# Fitting a minibinder to a patch of rings and charges

A surface that mixes aromatic rings with acidic loops poses a chemical problem for any binder. The rings offer nonpolar area to cover, but nearby carboxylates and backbone groups are costly to strip of water unless they get new partners. This is the kind of site presented by our target, an FeS cluster biogenesis domain-containing protein from Saccharibacillus.

The target sequence, which may be one domain of the full protein: MSLTMRVSPEAQALLQQKFDGRPGYLRVAYDNEGCGCSLSGAIALWIVDEQKTSDLDIASDSGIPFIVDRNDAVYFDENLSITISGFDKSSVRLASDGQSYGSSIPLEDRRDAARISS

The starting design, a 91-residue minibinder: PNWYKANFKPEEEVRENLRLTLLTFREEAEARGDEEAKREARRKAFTLRSLIREGKLGSPEFREAFQEFGEFVEKNASEKTIRLLRKMIEN

Folding the sequences together gives this model.
């Protein structure tokens, strides 16, 4: 399976700000809280410290190391894009040529060593 | 075939065989350059996966989506892929 991710310049700036100059991977995650309360598409972006054995790399020119769990990868089209969304440009959209996976995708930093200042 | 009336296997088996069915379908559609079939298969499978997470495996809503997916797979995929689809259900 060969997945690619295109990141718009504005989205790249936002994502890089969330990395805050610290190393990590950006996982395209299917939120598995198991509550059954959403209509589907509990897709999120998680910054994580390490890849797992089950993660696949998503190729990208952005310099951001995207990954996805192999068991979830099949549900995504192969050519993915992240763009900025919302009038204040603080949210991201995840989509492919033929489908949107969400217009306000949660972006969460889940790194254990994350410094929390403020 | 009457996919709507199927008796479904346990959730873990349904989930895994849904994944394998979709993976195999996409490989076949890609090999023949059928981008529309790839997109449609993924959309239909995503619906089923989401319903499973909502605890709706075997519900009327799931059965309707499964009928649509099954008919689509039968029309557009090889017997290999259809056999994977059948692994989601009891004999």
């Amino acid at each position: 399976m060969s997945l690619t991710m295109r990141v718009s310049p504005e989205a790249q700036a936002l994502l890089q700000q969330k990395f805050d100059g610290r190393p990590g991977y950006l996982r395209v995650a299917y939120d598995n809280e198991g509550c059954g309360c959403s209509l589907s598409g509990a897709i999120a972006l998680w910054i994580v410290d390490e890849q797992k054995t089950s993660d696949l790399d998503i190729a990208s020119d952005s310099g951001i190391p995207f990954i996805v769990d192999r068991n979830d990868a099949v549900y995504f089209d192969e050519n993915l894009s992240i763009t900025i969304s919302g009038f204040d440009k603080s949210s991201v959209r995840l989509a492919s040529d033929g489908q949107s996976y969400g217009s306000s995708i949660p972006l969460e930093d889940r790194r254990d060593a994350a410094r929390i200042s403020s | 075939p009457n996919w709507y009336k199927a008796n479904f296997k346990p959730e873990e088996e349904v989930r895994e065989n849904l994944r394998l069915t979709l993976l195999t379908f996409r490989e076949e559609a890609e090999a023949r350059g059928d981008e529309e079939a790839k997109r449609e298969a993924r959309r239909k499978a995503f619906t089923l996966r989401s319903l499973i997470r909502e605890g709706k495996l075997g519900s009327p809503e799931f059965r309707e989506a499964f009928q649509e997916f099954g008919e689509f797979v039968e029309k557009n995929a090889s017997e290999k892929t259809i056999r994977l689809l059948r692994k989601m259900i009891e004999n």

However reasonable they look, the structures and binding effects described here are computed, not measured. Each variant makes one edit to the parent sequence, meaning the best design so far, and is compared with it. Edits are always to the binder. At the outset, the prediction cannot place the binder on the target with confidence.

## 1. R39K

R39, in the binder's second helix, becomes lysine, another long, positive residue. With the starting pose uncertain, the arginine has no assignable contacts. The variant ranks about level with the parent sequence and is not kept. K39 grazes the target's D77, apparently too lightly to matter.

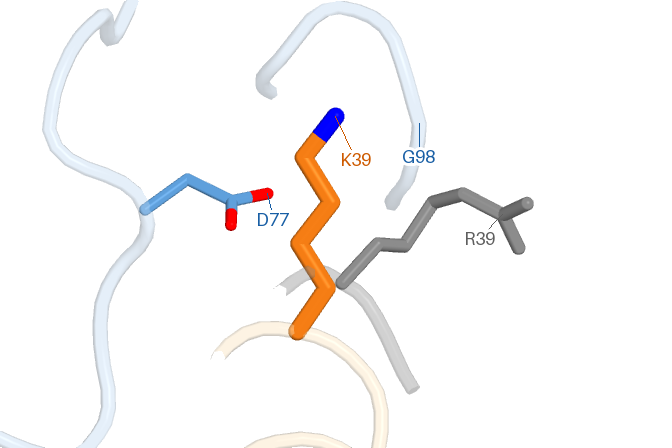
R39K near target D77 and G98, with the old side chain in gray, the new one in orange and target residues in blue. Only one of the repeated predictions is pictured each time, with dashes for its possible hydrogen bonds; only those that persist from model to model count as bonds in the text.

## 2. F46V

This edit trades the aromatic ring of F46 in helix 2, whose contacts are likewise undefined, for a small branched side chain. Predicted affinity is essentially unchanged, and phenylalanine stays. The binder still lacks a reliable placement, so the tie says little about what the ring could do in a settled interface.

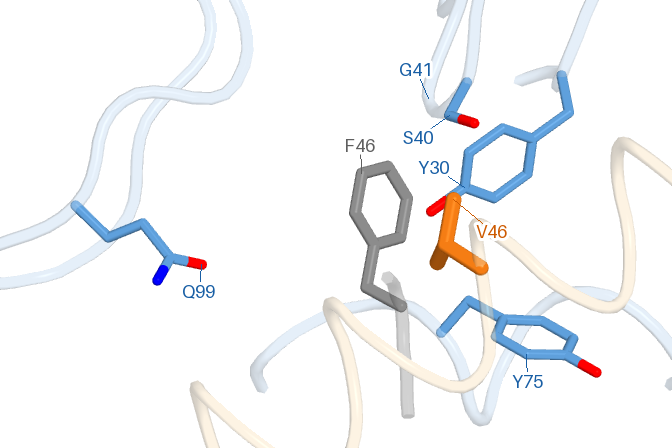
F46V with target Y30, S40, G41, Y75 and Q99.

## 3. A45I

A45, also in helix 2 and without known partners, grows into isoleucine. The variant underperforms in silico and is dropped. Its pose remains uncertain, so contacts cannot explain the loss. Isoleucine is bulkier than alanine and less suited to a helix, and either property could contribute.

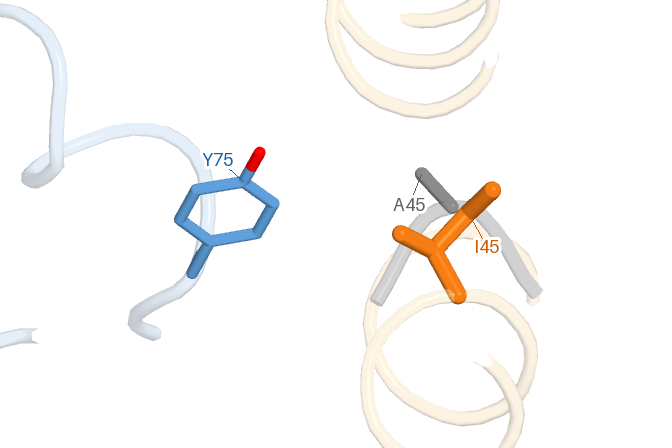
A45I beside target Y75.

## 4. E54D

Near the end of helix 2, E54 has no contacts that can be trusted. Aspartate keeps its charge and shortens its reach by one carbon. The prediction scarcely distinguishes the two, leaving the parent sequence in place. D54 finds no lasting partner on the target.

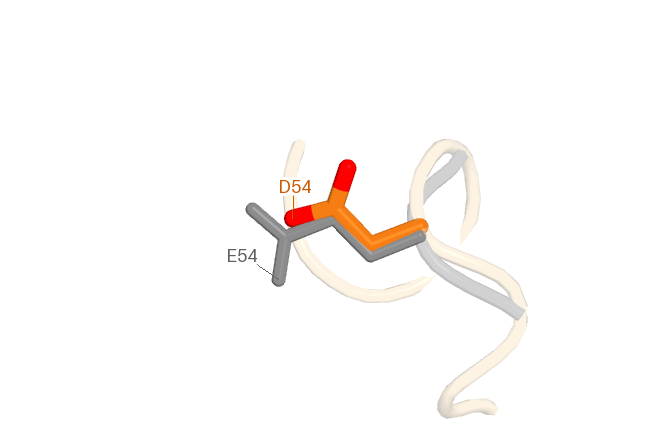
E54D with the old binder laid onto the new pose and no target residue close enough to draw.

## 5. R42E

Glutamate reverses the charge of R42, a helix 2 residue whose partners are unresolved in the starting design. Predicted affinity decreases, so arginine is retained. No dependable pose emerges to explain why, though added negative charge may be unwelcome near an acidic surface.

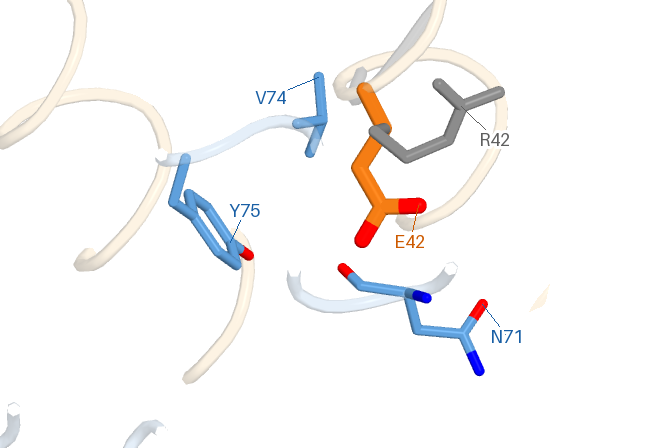
R42E with target N71, V74 and Y75, the old binder laid onto the new pose.

## 6. R53A

R53, late in helix 2 and also without defined contacts, is cut back to alanine. This variant comes out far ahead in the prediction and becomes the parent sequence.

The binder now has a defined pose, with the methyl group of A53 against the target's Y30. A plausible reading is that the long, charged arginine was obstructing the helix's approach. Removing an obstacle could let many other residues settle, which would explain such a large gain from so small a side chain.

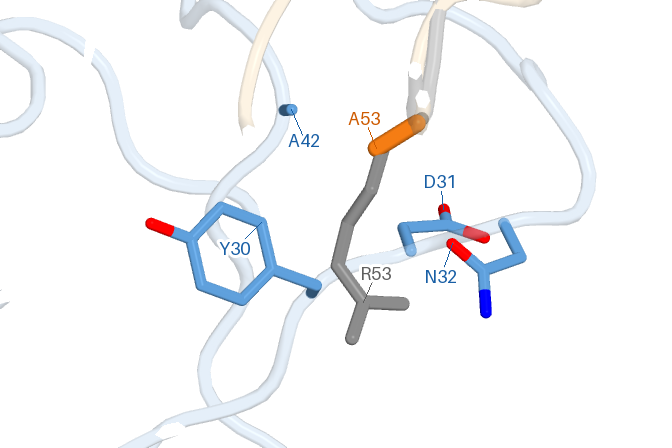
R53A with target Y30, D31, N32 and A42, the old binder laid onto the new pose.

## 7. K56R

K56 lies in the loop after helix 2 and makes no consistent contact with the target. Changing it to arginine leaves predicted affinity about where it was, and the edit is not adopted. R56 is equally unengaged, as one would expect for a position facing solvent.

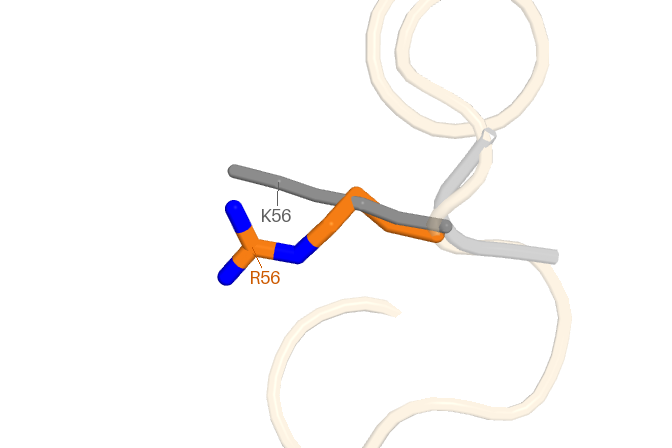
K56R, with no target residue near enough to show.

## 8. R15K

In helix 1, lysine replaces R15, which brushes the target's Y75. The result is a virtual tie in silico, so the parent sequence stands. K15 makes glancing contact with target N32 and Y75, suggesting a peripheral position where either positive residue will do.

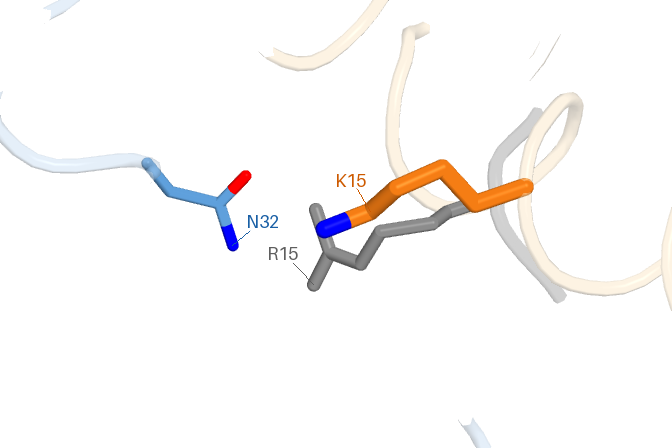
R15K near target N32.

## 9. R43E

R43 in helix 2 rests against the target's Q99, and this edit turns it into glutamate. The variant is predicted to bind more weakly and is set aside. E43 holds no steady contact with the target. The shorter side chain probably fails to reach Q99, and its negative charge may add to the cost.

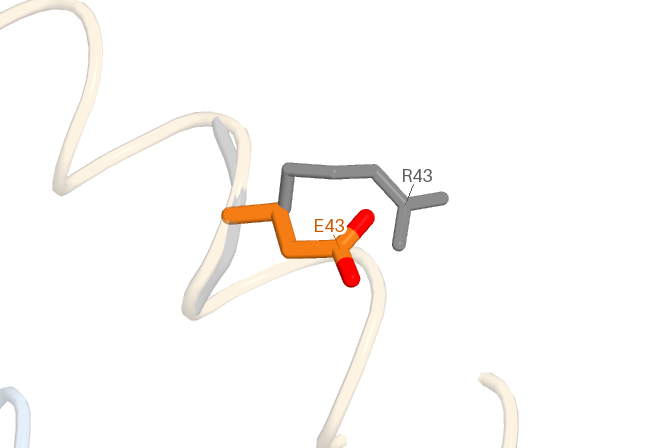
R43E with the old binder laid onto the new pose and no target residue within drawing range.

## 10. S50W

S50 in helix 2 lightly touches target Y30 and A42. Tryptophan puts the largest side chain in its place. Predicted affinity decreases sharply, and serine stays. The binder can no longer be placed reliably, which suggests there is too little room for an indole ring. A light contact need not mean there is a cavity to fill.

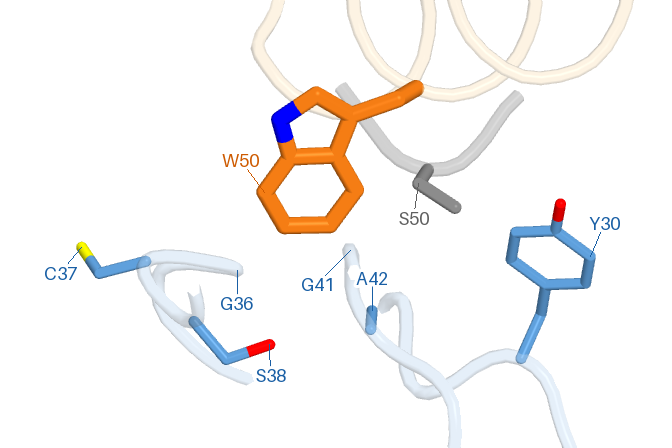
S50W with target Y30, G36, C37, S38, G41 and A42.

## 11. R49I

R49 in helix 2 lies against target Y30 and Y75 and forms a salt bridge with D72. With isoleucine here, the variant ranks far lower and is discarded.

I49 still meets both tyrosines, but the salt bridge is gone. Elsewhere, binder R19 trades its backbone hydrogen bond with target Y75 for a hydrogen bond to N71, and binder E30 comes near the like-charged target E78. The lost charge pair is the likeliest cause, though these secondary changes may contribute.

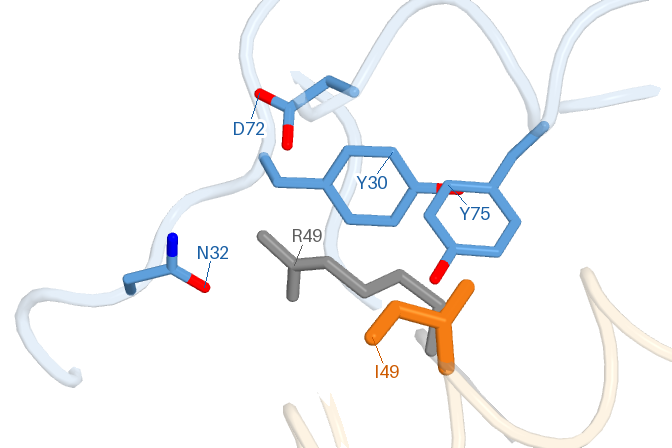
R49I among target Y30, N32, D72 and Y75.

## 12. A53E

A53, which sits against target Y30, becomes the longer, acidic glutamate. The variant comes out roughly even in the prediction, and alanine is kept. E53 preserves the Y30 contact and also reaches target A42, perhaps offsetting the cost of bringing a charge to the interface. The position evidently accepts more than a methyl group, so arginine's problem may be its particular length or charge.

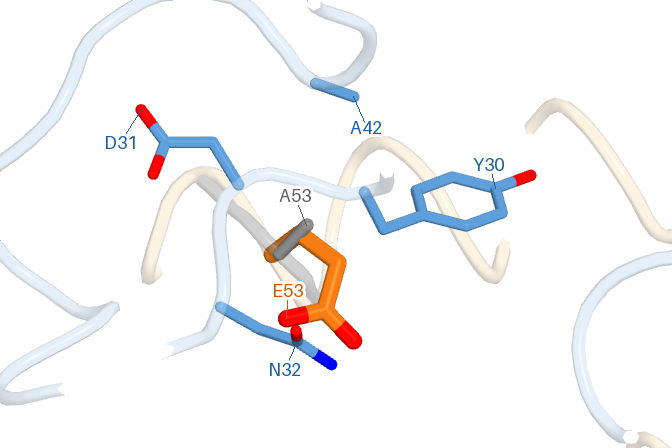
A53E with target Y30, D31, N32 and A42.

## 13. R42D

In the current pose, binder R42 lies along target Y75, F76 and D77, forming a salt bridge with the last. Aspartate makes it short and negative. This variant underperforms badly in silico and is not carried forward.

The defined pose disappears. Aspartate probably gives up arginine's packing while turning attraction to D77 into repulsion. Together with R42E, this argues against an acid of either length here.

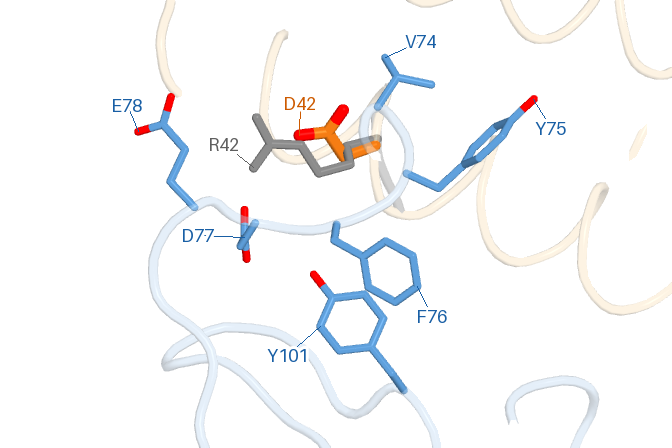
R42D laid onto the earlier design's pose, with target V74, Y75, F76, D77, E78 and Y101.

## 14. F46K

The ring of binder F46 now nestles among target Y30, I43 and Y101. Replacing it with lysine causes a large decrease in predicted affinity, and the edit is rejected.

K46 only skims those residues, along with target Y75 and Q99, while binder R19 gains a hydrogen bond to target N71. A flexible chain with a charged tip is probably a poor substitute for a broad ring in this largely nonpolar setting.

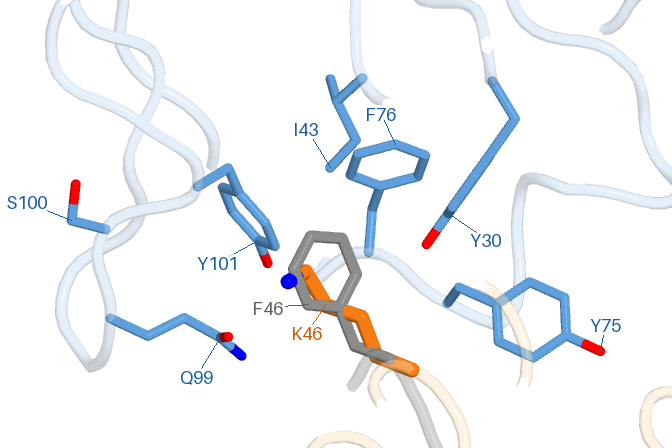
F46K with target Y30, I43, Y75, F76, Q99, S100 and Y101.

## 15. F46V

Valine is tried again, this time in a parent sequence where F46 engages target Y30, I43 and Y101. The variant comes out behind in the prediction, so F46 remains.

The pose shifts, and V46 settles against target Y75, which loses its packing with binder A45 and its backbone hydrogen bond with binder R19. Binder R26 gains hydrogen bonds to the backbone of target V74 and F76, while binder E30 approaches the negative target E78. Valine seems too small to fill the ring's place. Its neutral result in variant 2 probably reflects a binder with no settled interface to lose.

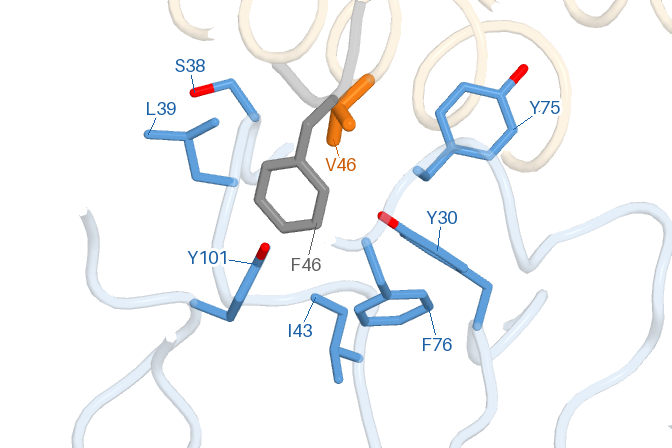
F46V with target Y30, S38, L39, I43, Y75, F76 and Y101.

## 16. E54L

Binder E54 now makes faint contact with target G41 and A42. Leucine swaps its carboxylate for hydrocarbon. Predicted affinity increases, and E54L joins R53A in the parent sequence.

L54 leans on target A42. Glycine and alanine offer no countercharge to a glutamate, so a nonpolar side chain that covers the alanine's methyl group is plausibly the better match.

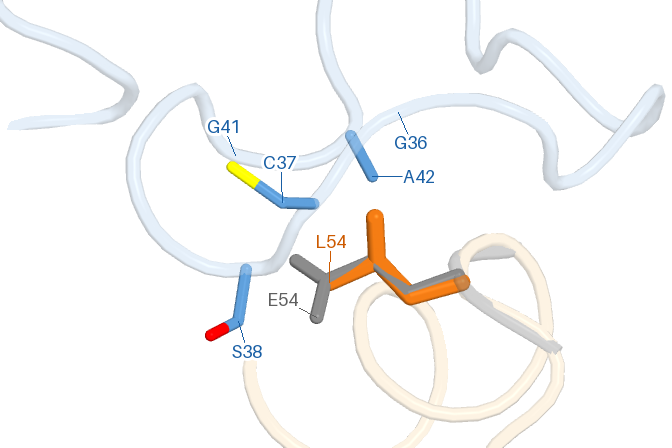
E54L with target G36, C37, S38, G41 and A42.

## 17. K56T

The binder's loop residue K56, still without a regular target partner, becomes the smaller, neutral threonine. The ranking hardly moves, and lysine stays. T56 does not engage the target either. Taken with K56R, this suggests that neither length nor charge matters much here.

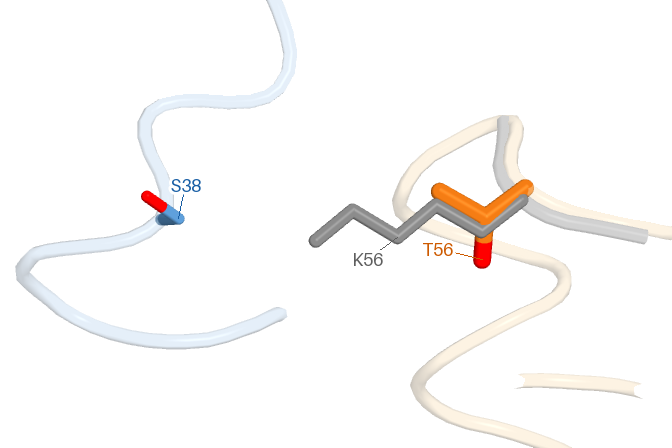
K56T with target S38.

## 18. R26L

R26 in helix 1 grazes target M1 and V74, and the edit replaces it with leucine. The variant outperforms the parent sequence in silico and takes its place.

L26 has only a light contact with V74, so direct packing hardly explains the gain. Meanwhile, binder R42 leaves target Y75 and F76 and gains a salt bridge with E78. The benefit may come from that rearrangement, or from removing a charge beside nonpolar residues.

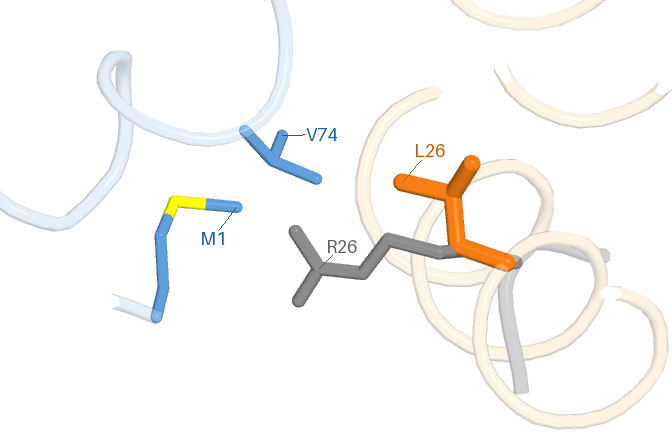
R26L near target M1 and V74.

## 19. A53N

Asparagine puts a polar amide in place of binder A53, the neighbor of target Y30. The variant is predicted to bind more weakly and is not kept.

N53 contacts target Y30 and A42 and hydrogen-bonds to the backbone of D31. However, binder L54 moves from target A42 to G41, and binder R42 loses its packing against target D77. Since glutamate was tolerated here before L54 was introduced, size alone is an unlikely explanation. The disturbed contacts, or asparagine's poor fit to a helix, may outweigh the new bond.

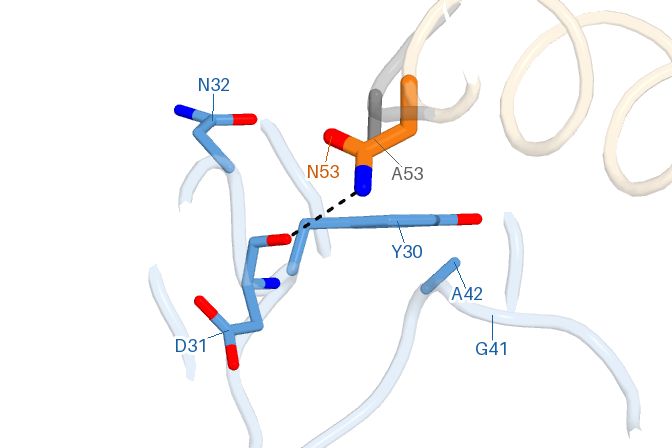
A53N with target Y30, D31, N32, G41 and A42.

## What this target wants from a binder

The best design overall is variant 18, which carries R26L/R53A/E54L. It ranks far higher than the start and has a confidently predicted interface.

Its sequence: PNWYKANFKPEEEVRENLRLTLLTFLEEAEARGDEEAKREARRKAFTLRSLIALGKLGSPEFREAFQEFGEFVEKNASEKTIRLLRKMIEN

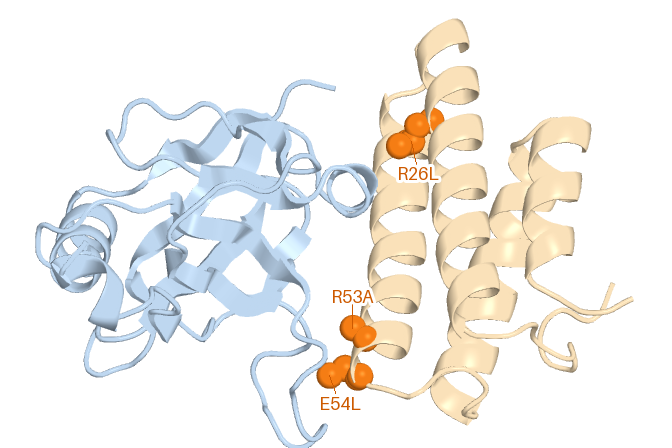
The final complex, with the target in pale blue, the binder in pale orange and the R26L/R53A/E54L side chains as orange spheres.

The predictions favor two helices covering the target's aromatic patch. On helix 2, position 46 is best served by a large nonpolar ring, with phenylalanine meeting target Y30, I43, F76 and Y101. Helix 1 covers target V74 and Y75 with L18, L22 and L23, while its R19 contacts target N71 and makes a backbone hydrogen bond with Y75. Those helix 1 residues were never edited, so their importance is inferred from the modelled structure alone.

Around this core, the predictions favor arginines that combine packing with charge pairing. Binder R49 spans target Y30 and Y75 and pairs with D72, and binder R42 rests on target D77 and pairs with E78. Binder R43 adds contact with target Q99.

Where helix 2 runs close to the target, small residues do well: A45 against target Y75, and S50 and A53 near target Y30. At binder positions 26 and 54, leucine ranks above the original charged residues, while positions 15 and 56 seem indifferent to the edits tried.

The predictions disfavor acids at binder positions 42 and 43, losing the ring at 46 or the salt bridge at 49, bulk at 45 or 50, and arginine or asparagine at 53. They favor a binder that has room to sit close, covers the rings and meets the surrounding acids with positive charge.